Substitutions in an antibody Fv against a PemK/MazF family toxin

The target is a type II toxin-antitoxin system PemK/MazF family toxin: MKGDIVFVRFPYTDMTNAKPRPALVLHEEKDEVVLAYISSRVPIVPTKTDVLVLRSDSFFEATGLKRDSVIKLSVLATLKKWFIEGLFGEADGTLRHEINTKLALCYRL

The starting Fv, with VH and VL each numbered sequentially: VH: EVQLVQSGAEVKKPGSSVKVSCKASGYSITSGKNHWVRQAPGQGLEWIGEILSYYDVEKYNQKFKDRATLTVDKSTSTAYMELSSLRSEDTAVYYCARRIFDEYASIIPVWGQGTLVTVSS VL: DIQMTQSPSSVSASVGDRVTITCKASQSIGLGFAWYQQKPGKSPKLLIYKDSNLYSGVPSRFSDSGSGTDFTLTISSLQPEDFATYFCQQDYGDQVTFGGGTKVEIK

All structures and outcomes here are computed rather than measured, and real binding may differ.

Trial 1. VH p.Lys33His/p.Leu52Ile/p.Arg99Tyr gives a large loss in predicted affinity against the starting design, which remains the baseline. VH Lys33 and Arg99 both form salt bridges with target Glu85, and VH Leu52 rests on target Ile84. The variant cannot be placed reliably on the target. Removing both partners of the glutamate is a plausible cause, though the three substitutions cannot be separated.

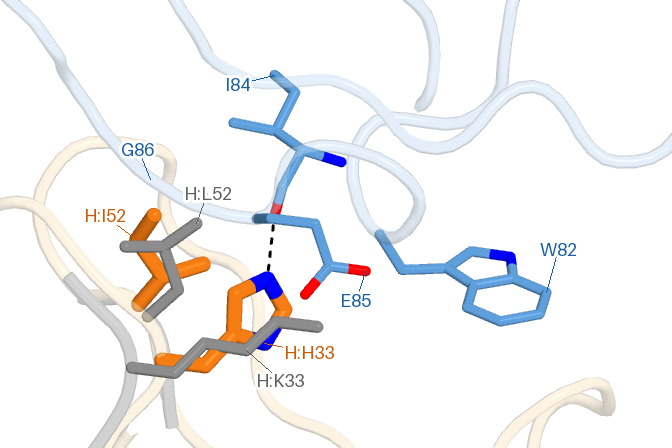
VH p.Lys33His/p.Leu52Ile near target Ile84 and Glu85, with old side chains gray, new ones orange and target residues blue. The close-ups each come from a single predicted structure, whose polar contacts are dashed; the description keeps to bonds found in a majority of the models.

Trial 2. The VH p.Ser106His variant is predicted to bind about as tightly as the baseline and is not kept. The serine only grazes target Phe7 and Glu85, and the histidine finds no lasting partner, so there seems little at stake here.

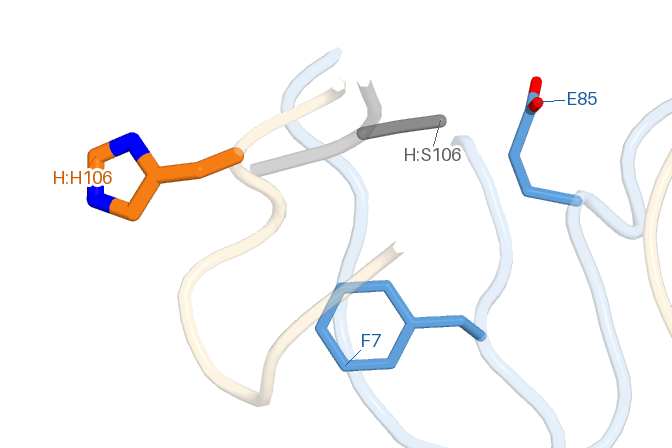
VH p.Ser106His near target Phe7 and Glu85.

Trial 3. It seems from the prediction that VL p.Tyr92Phe binds about as strongly as the baseline, which stands. Both residues hydrogen-bond to target Arg9 through their backbone, which probably explains why the hydroxyl is dispensable.

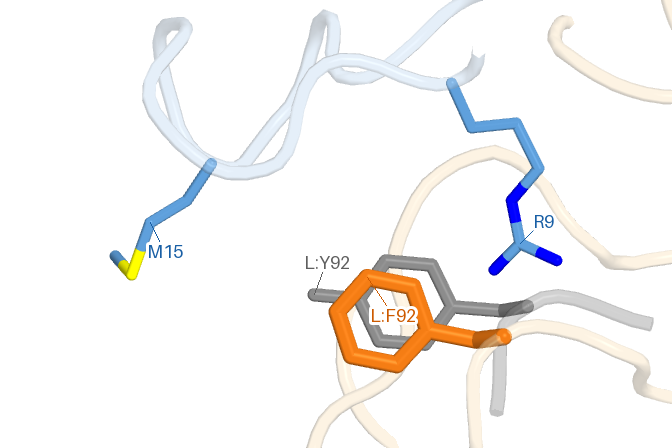
VL p.Tyr92Phe with target Arg9 and Met15.

Trial 4. VL p.Asp94Glu produces computed binding equivalent to the baseline and is left out. The longer side chain reaches target Trp82, where the aspartate has no stable contact, and VL Lys50 no longer sits near the like charge of target Lys19. Neither change brings a noticeable benefit.

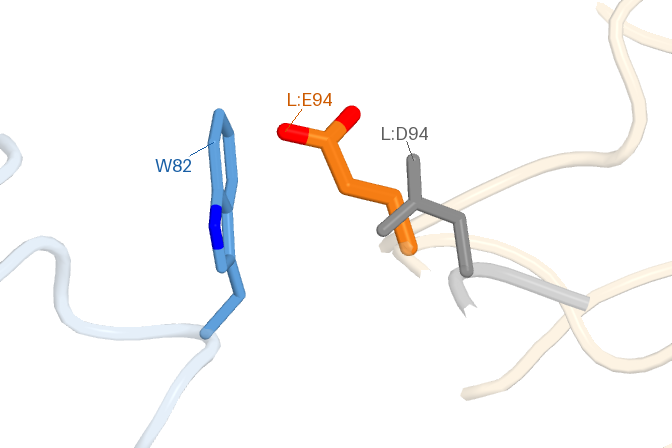
VL p.Asp94Glu beside target Trp82.

Trial 5. With VH p.Lys33Asn/p.Phe101Tyr and VL p.Lys50Met, the binder is expected to fall far short of the baseline, which stays. The set removes the VH Lys33 charge that pairs with target Glu85, and adds a hydroxyl to a ring lying against target Phe7, Glu85, Gly86 and Phe88. Either might outweigh any relief of repulsion between VL Lys50 and target Lys19, but there is no dependable model of this complex to inspect.

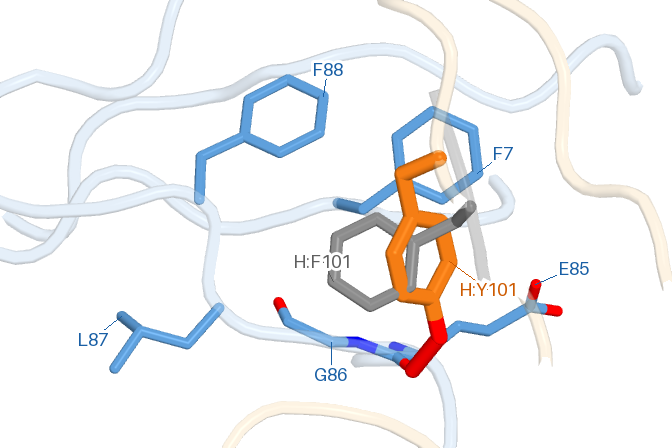
VH p.Phe101Tyr among target Phe7, Glu85 and Phe88.

Trial 6. VH p.Gly32Glu is modelled to perform on par with the baseline and is not adopted. The glycine brushes target Glu85 and Gly86, while the glutamate makes no persistent contact. Elsewhere, a new hydrogen bond from VH Lys59 to the target Trp82 backbone may be offset by VH Glu50 approaching target Glu85.

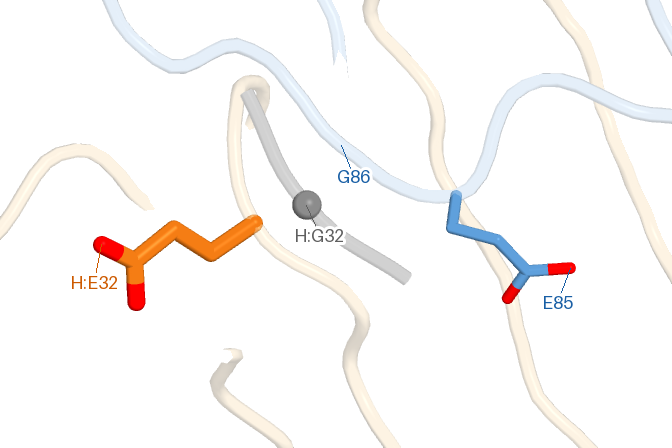
VH p.Gly32Glu near target Glu85 and Gly86.

Trial 7. VH p.Tyr54Arg/p.Asp102Pro with VL p.Gly30Ile gives a gain in predicted affinity and becomes the baseline. VH Arg54 replaces a hydrogen bond to target Asp4 with a salt bridge while still leaning on target Leu87. The Fv shifts, and VH Tyr55 gains packing against target Asp4, Val25 and Val33, though it leaves Lys81. The proline and isoleucine make only glancing contacts. The new charge pair is an attractive explanation, but it is not tested alone.

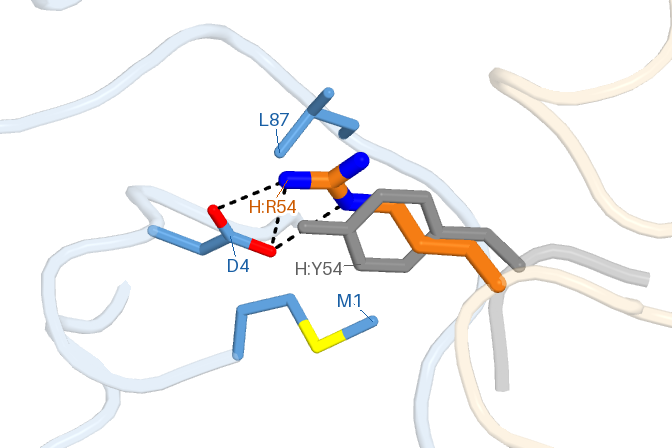
VH p.Tyr54Arg with target Met1, Asp4 and Leu87.

Trial 8. The variant carrying VH p.Arg54Tyr/p.Tyr104Thr and VL p.Ile29Val/p.Asp94Glu is predicted to bind less tightly than the baseline and is dropped. The salt bridge to target Asp4 reverts to a hydrogen bond. In the baseline, VH Tyr104 lies against target Pro22, Ser39, Ser40 and Arg67 and hydrogen-bonds to Ser69, whereas threonine hardly reaches the surface. Neither new VL residue engages the target, so the VH pair is the likelier cause.

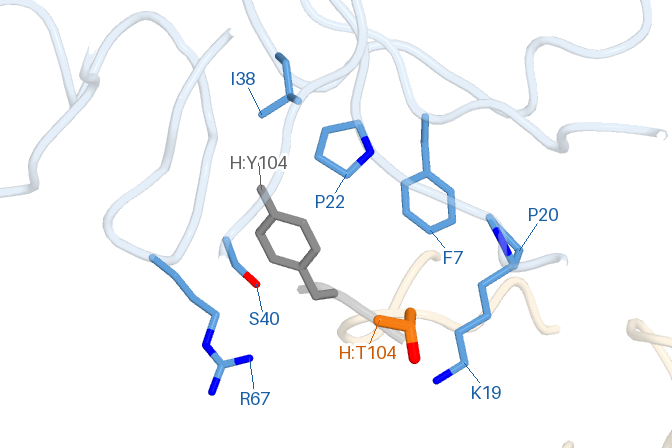
VH p.Tyr104Thr with target Pro22, Ser40 and Arg67.

Trial 9. VH p.Arg54Lys/p.Phe101His/p.Tyr104Met appears in the model to bind far less strongly than the baseline, which is retained. The lysine preserves the bridge to target Asp4, and the histidine still meets target Phe7 and Glu85. The methionine lies on target Phe7, Pro22 and Phe88 but lacks the tyrosine's contacts with Arg67 and Ser69. With so much packing preserved, the size of the loss is hard to explain; a more polar ring at VH 101 may contribute.

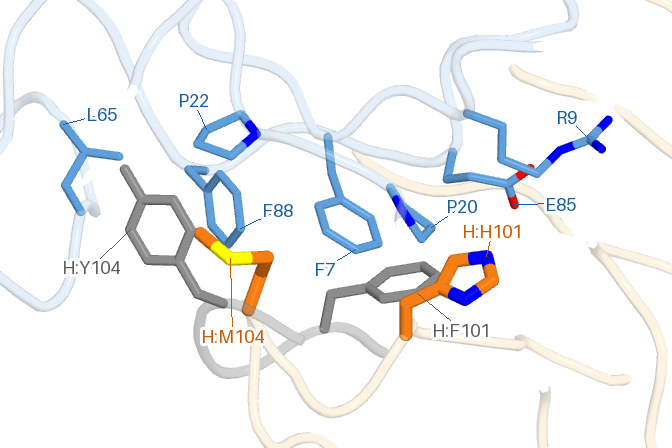
VH p.Phe101His/p.Tyr104Met among target Phe7, Pro22, Glu85 and Phe88.

Trial 10. VH p.Leu52Phe/p.Ala105Asp/p.Ser106His with VL p.Tyr92Phe produces tighter predicted binding, and all four enter the baseline. VH Phe52 keeps the contact with target Ile84 and extends over Gly86, where the absent side chain leaves room for a ring. VL Phe92 meets target Pro11, while VH Asp105 and His106 have no regular partners. VH Tyr104 trades target Ser40 and Ser69 for Phe7 and a hydrogen bond to the Lys66 backbone. The neutral results of trials 2 and 3 point toward VH Phe52 or Asp105, although those trials used an earlier baseline.

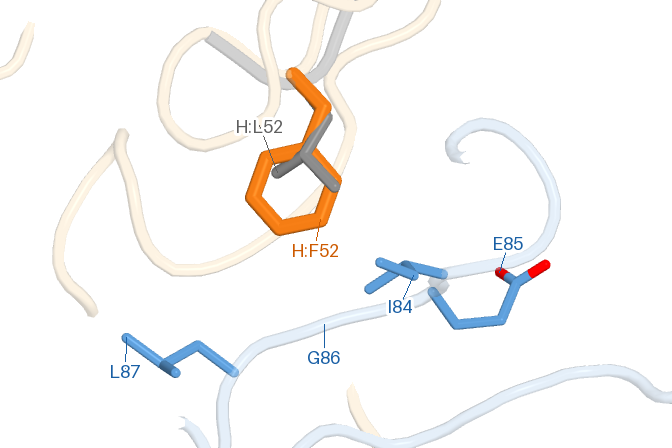
VH p.Leu52Phe beside target Ile84 and Gly86.

Trial 11. With VH p.Gly32Tyr/p.Tyr55Thr/p.Phe101Tyr, the binder is expected to underperform the baseline by a wide margin, and the set is discarded. VH Tyr55 hydrogen-bonds to target Asp4 and the Met1 backbone while nestling among Val6, Glu28, Val33, Lys81 and Ile84. Threonine touches only target Met1 and Ile84 and makes neither bond. Both new tyrosines find packing, so emptying this pocket is probably the main cost.

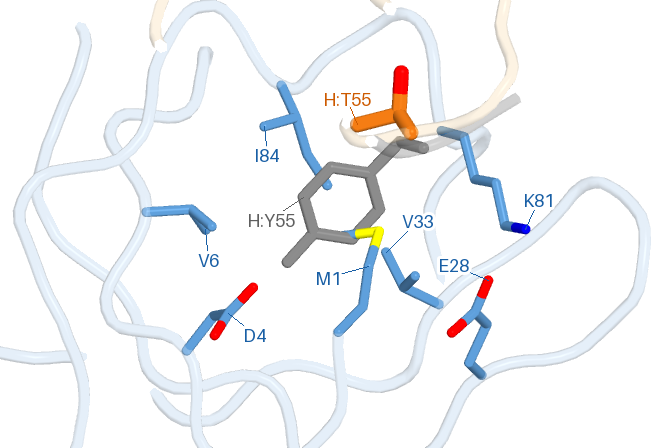
VH p.Tyr55Thr among target Met1, Asp4, Val6 and Ile84.

Trial 12. VH p.Lys33Arg/p.Arg54Lys/p.Tyr104Thr with VL p.Gly32Tyr is predicted to perform worse than the baseline and is set aside. VH Arg33 hydrogen-bonds to the target backbone at Trp82 and Ile84 but loses the Glu85 salt bridge. VH Lys54 holds target Asp4 without arginine's packing on Met1 and Leu87, and VH Thr104 gives up nearly all the tyrosine's contacts. VL Tyr32 adds contacts with target Arg9, Ala18 and Pro20, so the losses seem to lie in VH.

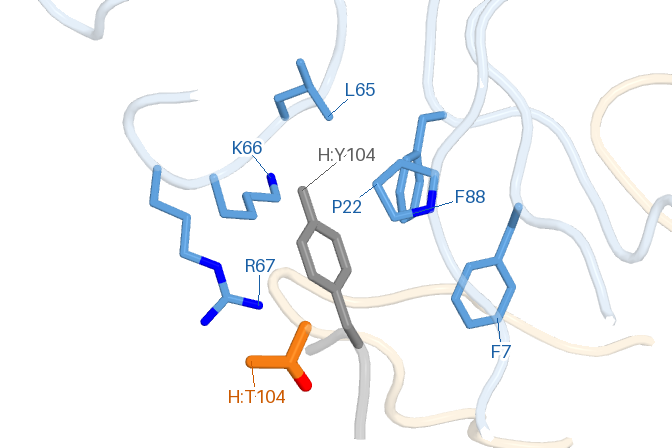
VH p.Tyr104Thr with target Phe7, Pro22, Lys66 and Phe88.

Trial 13. VH p.Phe52Arg/p.Arg54Phe/p.Val57Asp brings a loss in computed affinity, leaving the baseline unchanged. VH Phe54 lies along target residues Ile84 to Leu87 but cannot pair with Asp4. VH Arg52 bonds to the target backbone at Lys81 and Ile84, and VH Asp57 keeps the valine's contact with target Trp82 but not Lys81. The Fv moves and VH Tyr55 loses target Val6, Glu28 and Val33, so part of the cost may be indirect.

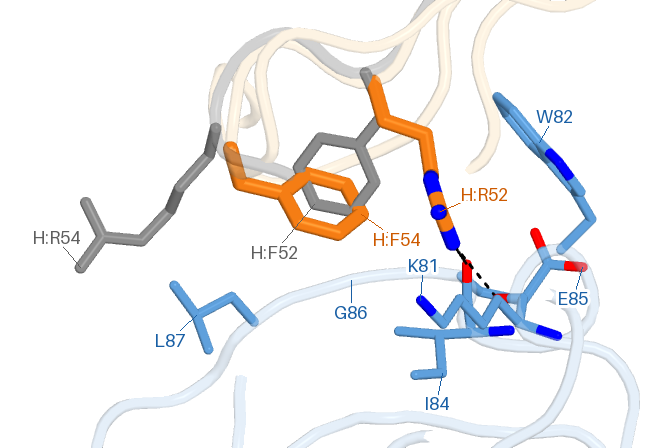
VH p.Phe52Arg/p.Arg54Phe near target Lys81, Trp82, Ile84 and Leu87, with the old binder superposed on the new pose.

Trial 14. The VL p.Gly32Tyr variant is predicted to bind more tightly than the baseline and replaces it. Where glycine offers no stable contact, the tyrosine lies against target Arg9 and Pro20 and hydrogen-bonds to the Ala18 backbone. Neighbouring VL Leu31 moves from target Arg9 to Lys19. Here a single substitution earns the credit, which also supports blaming the VH changes in trial 12.

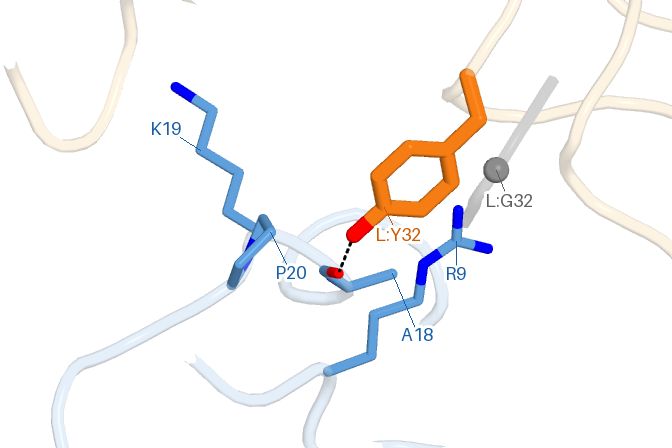
VL p.Gly32Tyr with target Arg9, Ala18 and Pro20.

Trial 15. VH p.Ser31Tyr/p.Phe101Asp with VL p.Ile30Asp/p.Asp91Tyr seems, as modelled, to bind less strongly than the baseline and is not carried forward. VH Asp101 abandons the ring's contacts with target Phe7, Glu85 and Phe88, and VH Tyr31 touches target Leu87 without the serine's backbone hydrogen bond. VL Asp30 loses target Met15, and VL Tyr91 loses both a salt bridge and a hydrogen bond to target Arg9. Any of these could contribute.

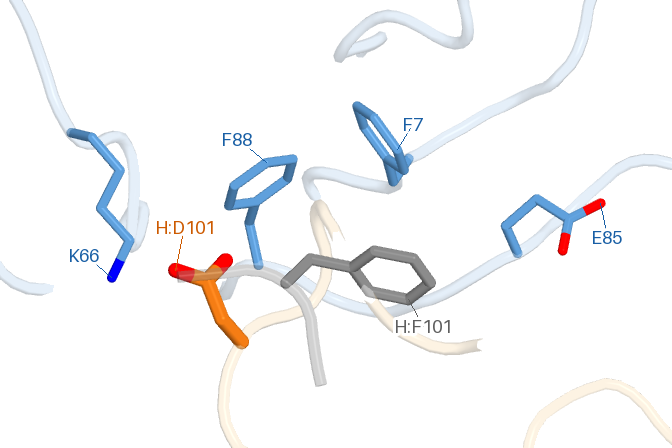
VH p.Phe101Asp near target Phe7, Glu85 and Phe88.

Trial 16. VH p.Val57Asp/p.Glu58Ile/p.Phe101Asp/p.Tyr104Ser produces much looser predicted binding, so the baseline holds. VH Asp101 puts a negative charge beside target Glu85, and VH Ser104 retains only target Phe88. VH Asp57 loses target Trp82, while VH 58 stays out of contact. The salt bridges to target Glu85 and Arg67 also disappear. Stripping both rings from a largely hydrophobic patch probably accounts for much of the loss.

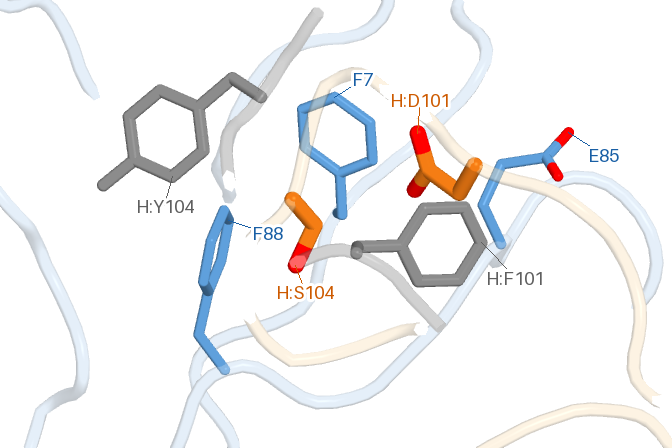
VH p.Phe101Asp/p.Tyr104Ser near target Phe7, Glu85 and Phe88, with the old binder superposed on the new pose.

Trial 17. With VH p.Arg54Tyr/p.Val57Thr/p.Tyr104Thr and VL p.Ile30Gly, the binder is expected to fall far below the baseline, which stays in place. VH Thr57 preserves the valine's contacts, but VH Tyr54 forfeits the salt bridge to target Asp4, VH Thr104 loses target Phe7, Lys66 and Arg67, and VL Gly30 cannot reach target Met15. The substitutions at VH 54 and 104 also occur together in trial 8, strengthening the suspicion that at least one is costly.

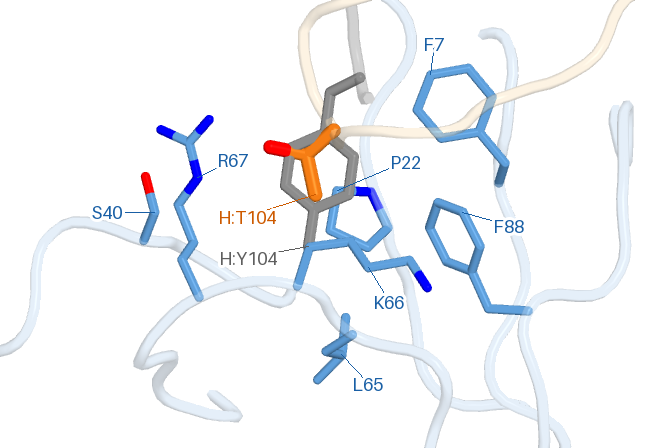
VH p.Tyr104Thr with target Phe7, Pro22, Lys66 and Arg67.

Trial 18. VH p.Ser31Ala is predicted to perform on par with the baseline and is not taken up. The hydrogen bond to target Leu87 runs from backbone to backbone and survives the change, so the serine hydroxyl appears unnecessary.

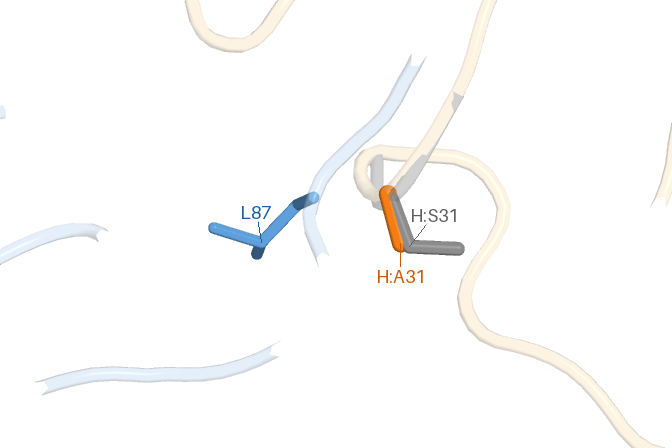
VH p.Ser31Ala beside target Leu87.

The best design is the baseline from trial 14, with a confidently modelled interface and far better predicted binding than the start. It carries VH p.Leu52Phe/p.Tyr54Arg/p.Asp102Pro/p.Ala105Asp/p.Ser106His and VL p.Gly30Ile/p.Gly32Tyr/p.Tyr92Phe.

Its sequence: VH: EVQLVQSGAEVKKPGSSVKVSCKASGYSITSGKNHWVRQAPGQGLEWIGEIFSRYDVEKYNQKFKDRATLTVDKSTSTAYMELSSLRSEDTAVYYCARRIFPEYDHIIPVWGQGTLVTVSS VL: DIQMTQSPSSVSASVGDRVTITCKASQSIILYFAWYQQKPGKSPKLLIYKDSNLYSGVPSRFSDSGSGTDFTLTISSLQPEDFATYFCQQDFGDQVTFGGGTKVEIK

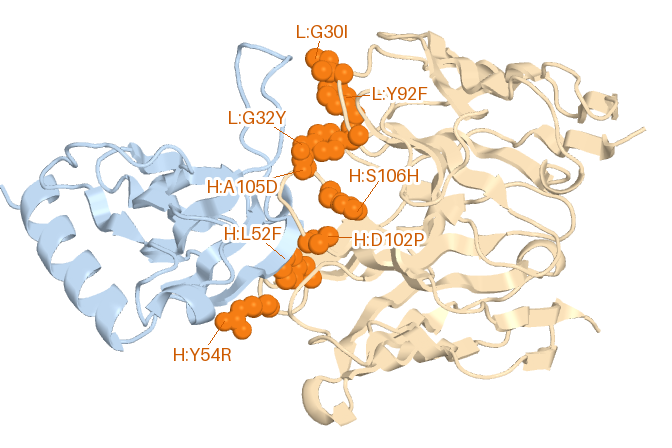
The final complex, with the target pale blue, the binder pale orange and side chains that differ from the start as orange spheres.

Against this target, the predictions favor aromatic side chains at three sites. VH Tyr55 fills the pocket around target Asp4, Val6 and Ile84; VH Phe101 and Tyr104 cover the patch around target Phe7 and Phe88; and VL Tyr32, the only gain isolated by a single substitution, lies on target Arg9 and Pro20. Hydrophobic contacts from VH Phe52 and Val57 and VL Ile30 and Leu31 extend this surface.

Around the rings, the favored design has complementary charges: VH Arg54 for target Asp4, VH Lys33 for target Glu85, VH Glu103 for target Arg67 and VL Asp91 for target Arg9. At VH 31, either serine or alanine preserves the backbone bond to target Leu87.

The predictions disfavor designs that shrink VH Tyr55 or Tyr104, make VH Phe101 more polar or acidic, or break the salt bridges to target Asp4 and Glu85, although all of these warnings come from substitutions made in combination.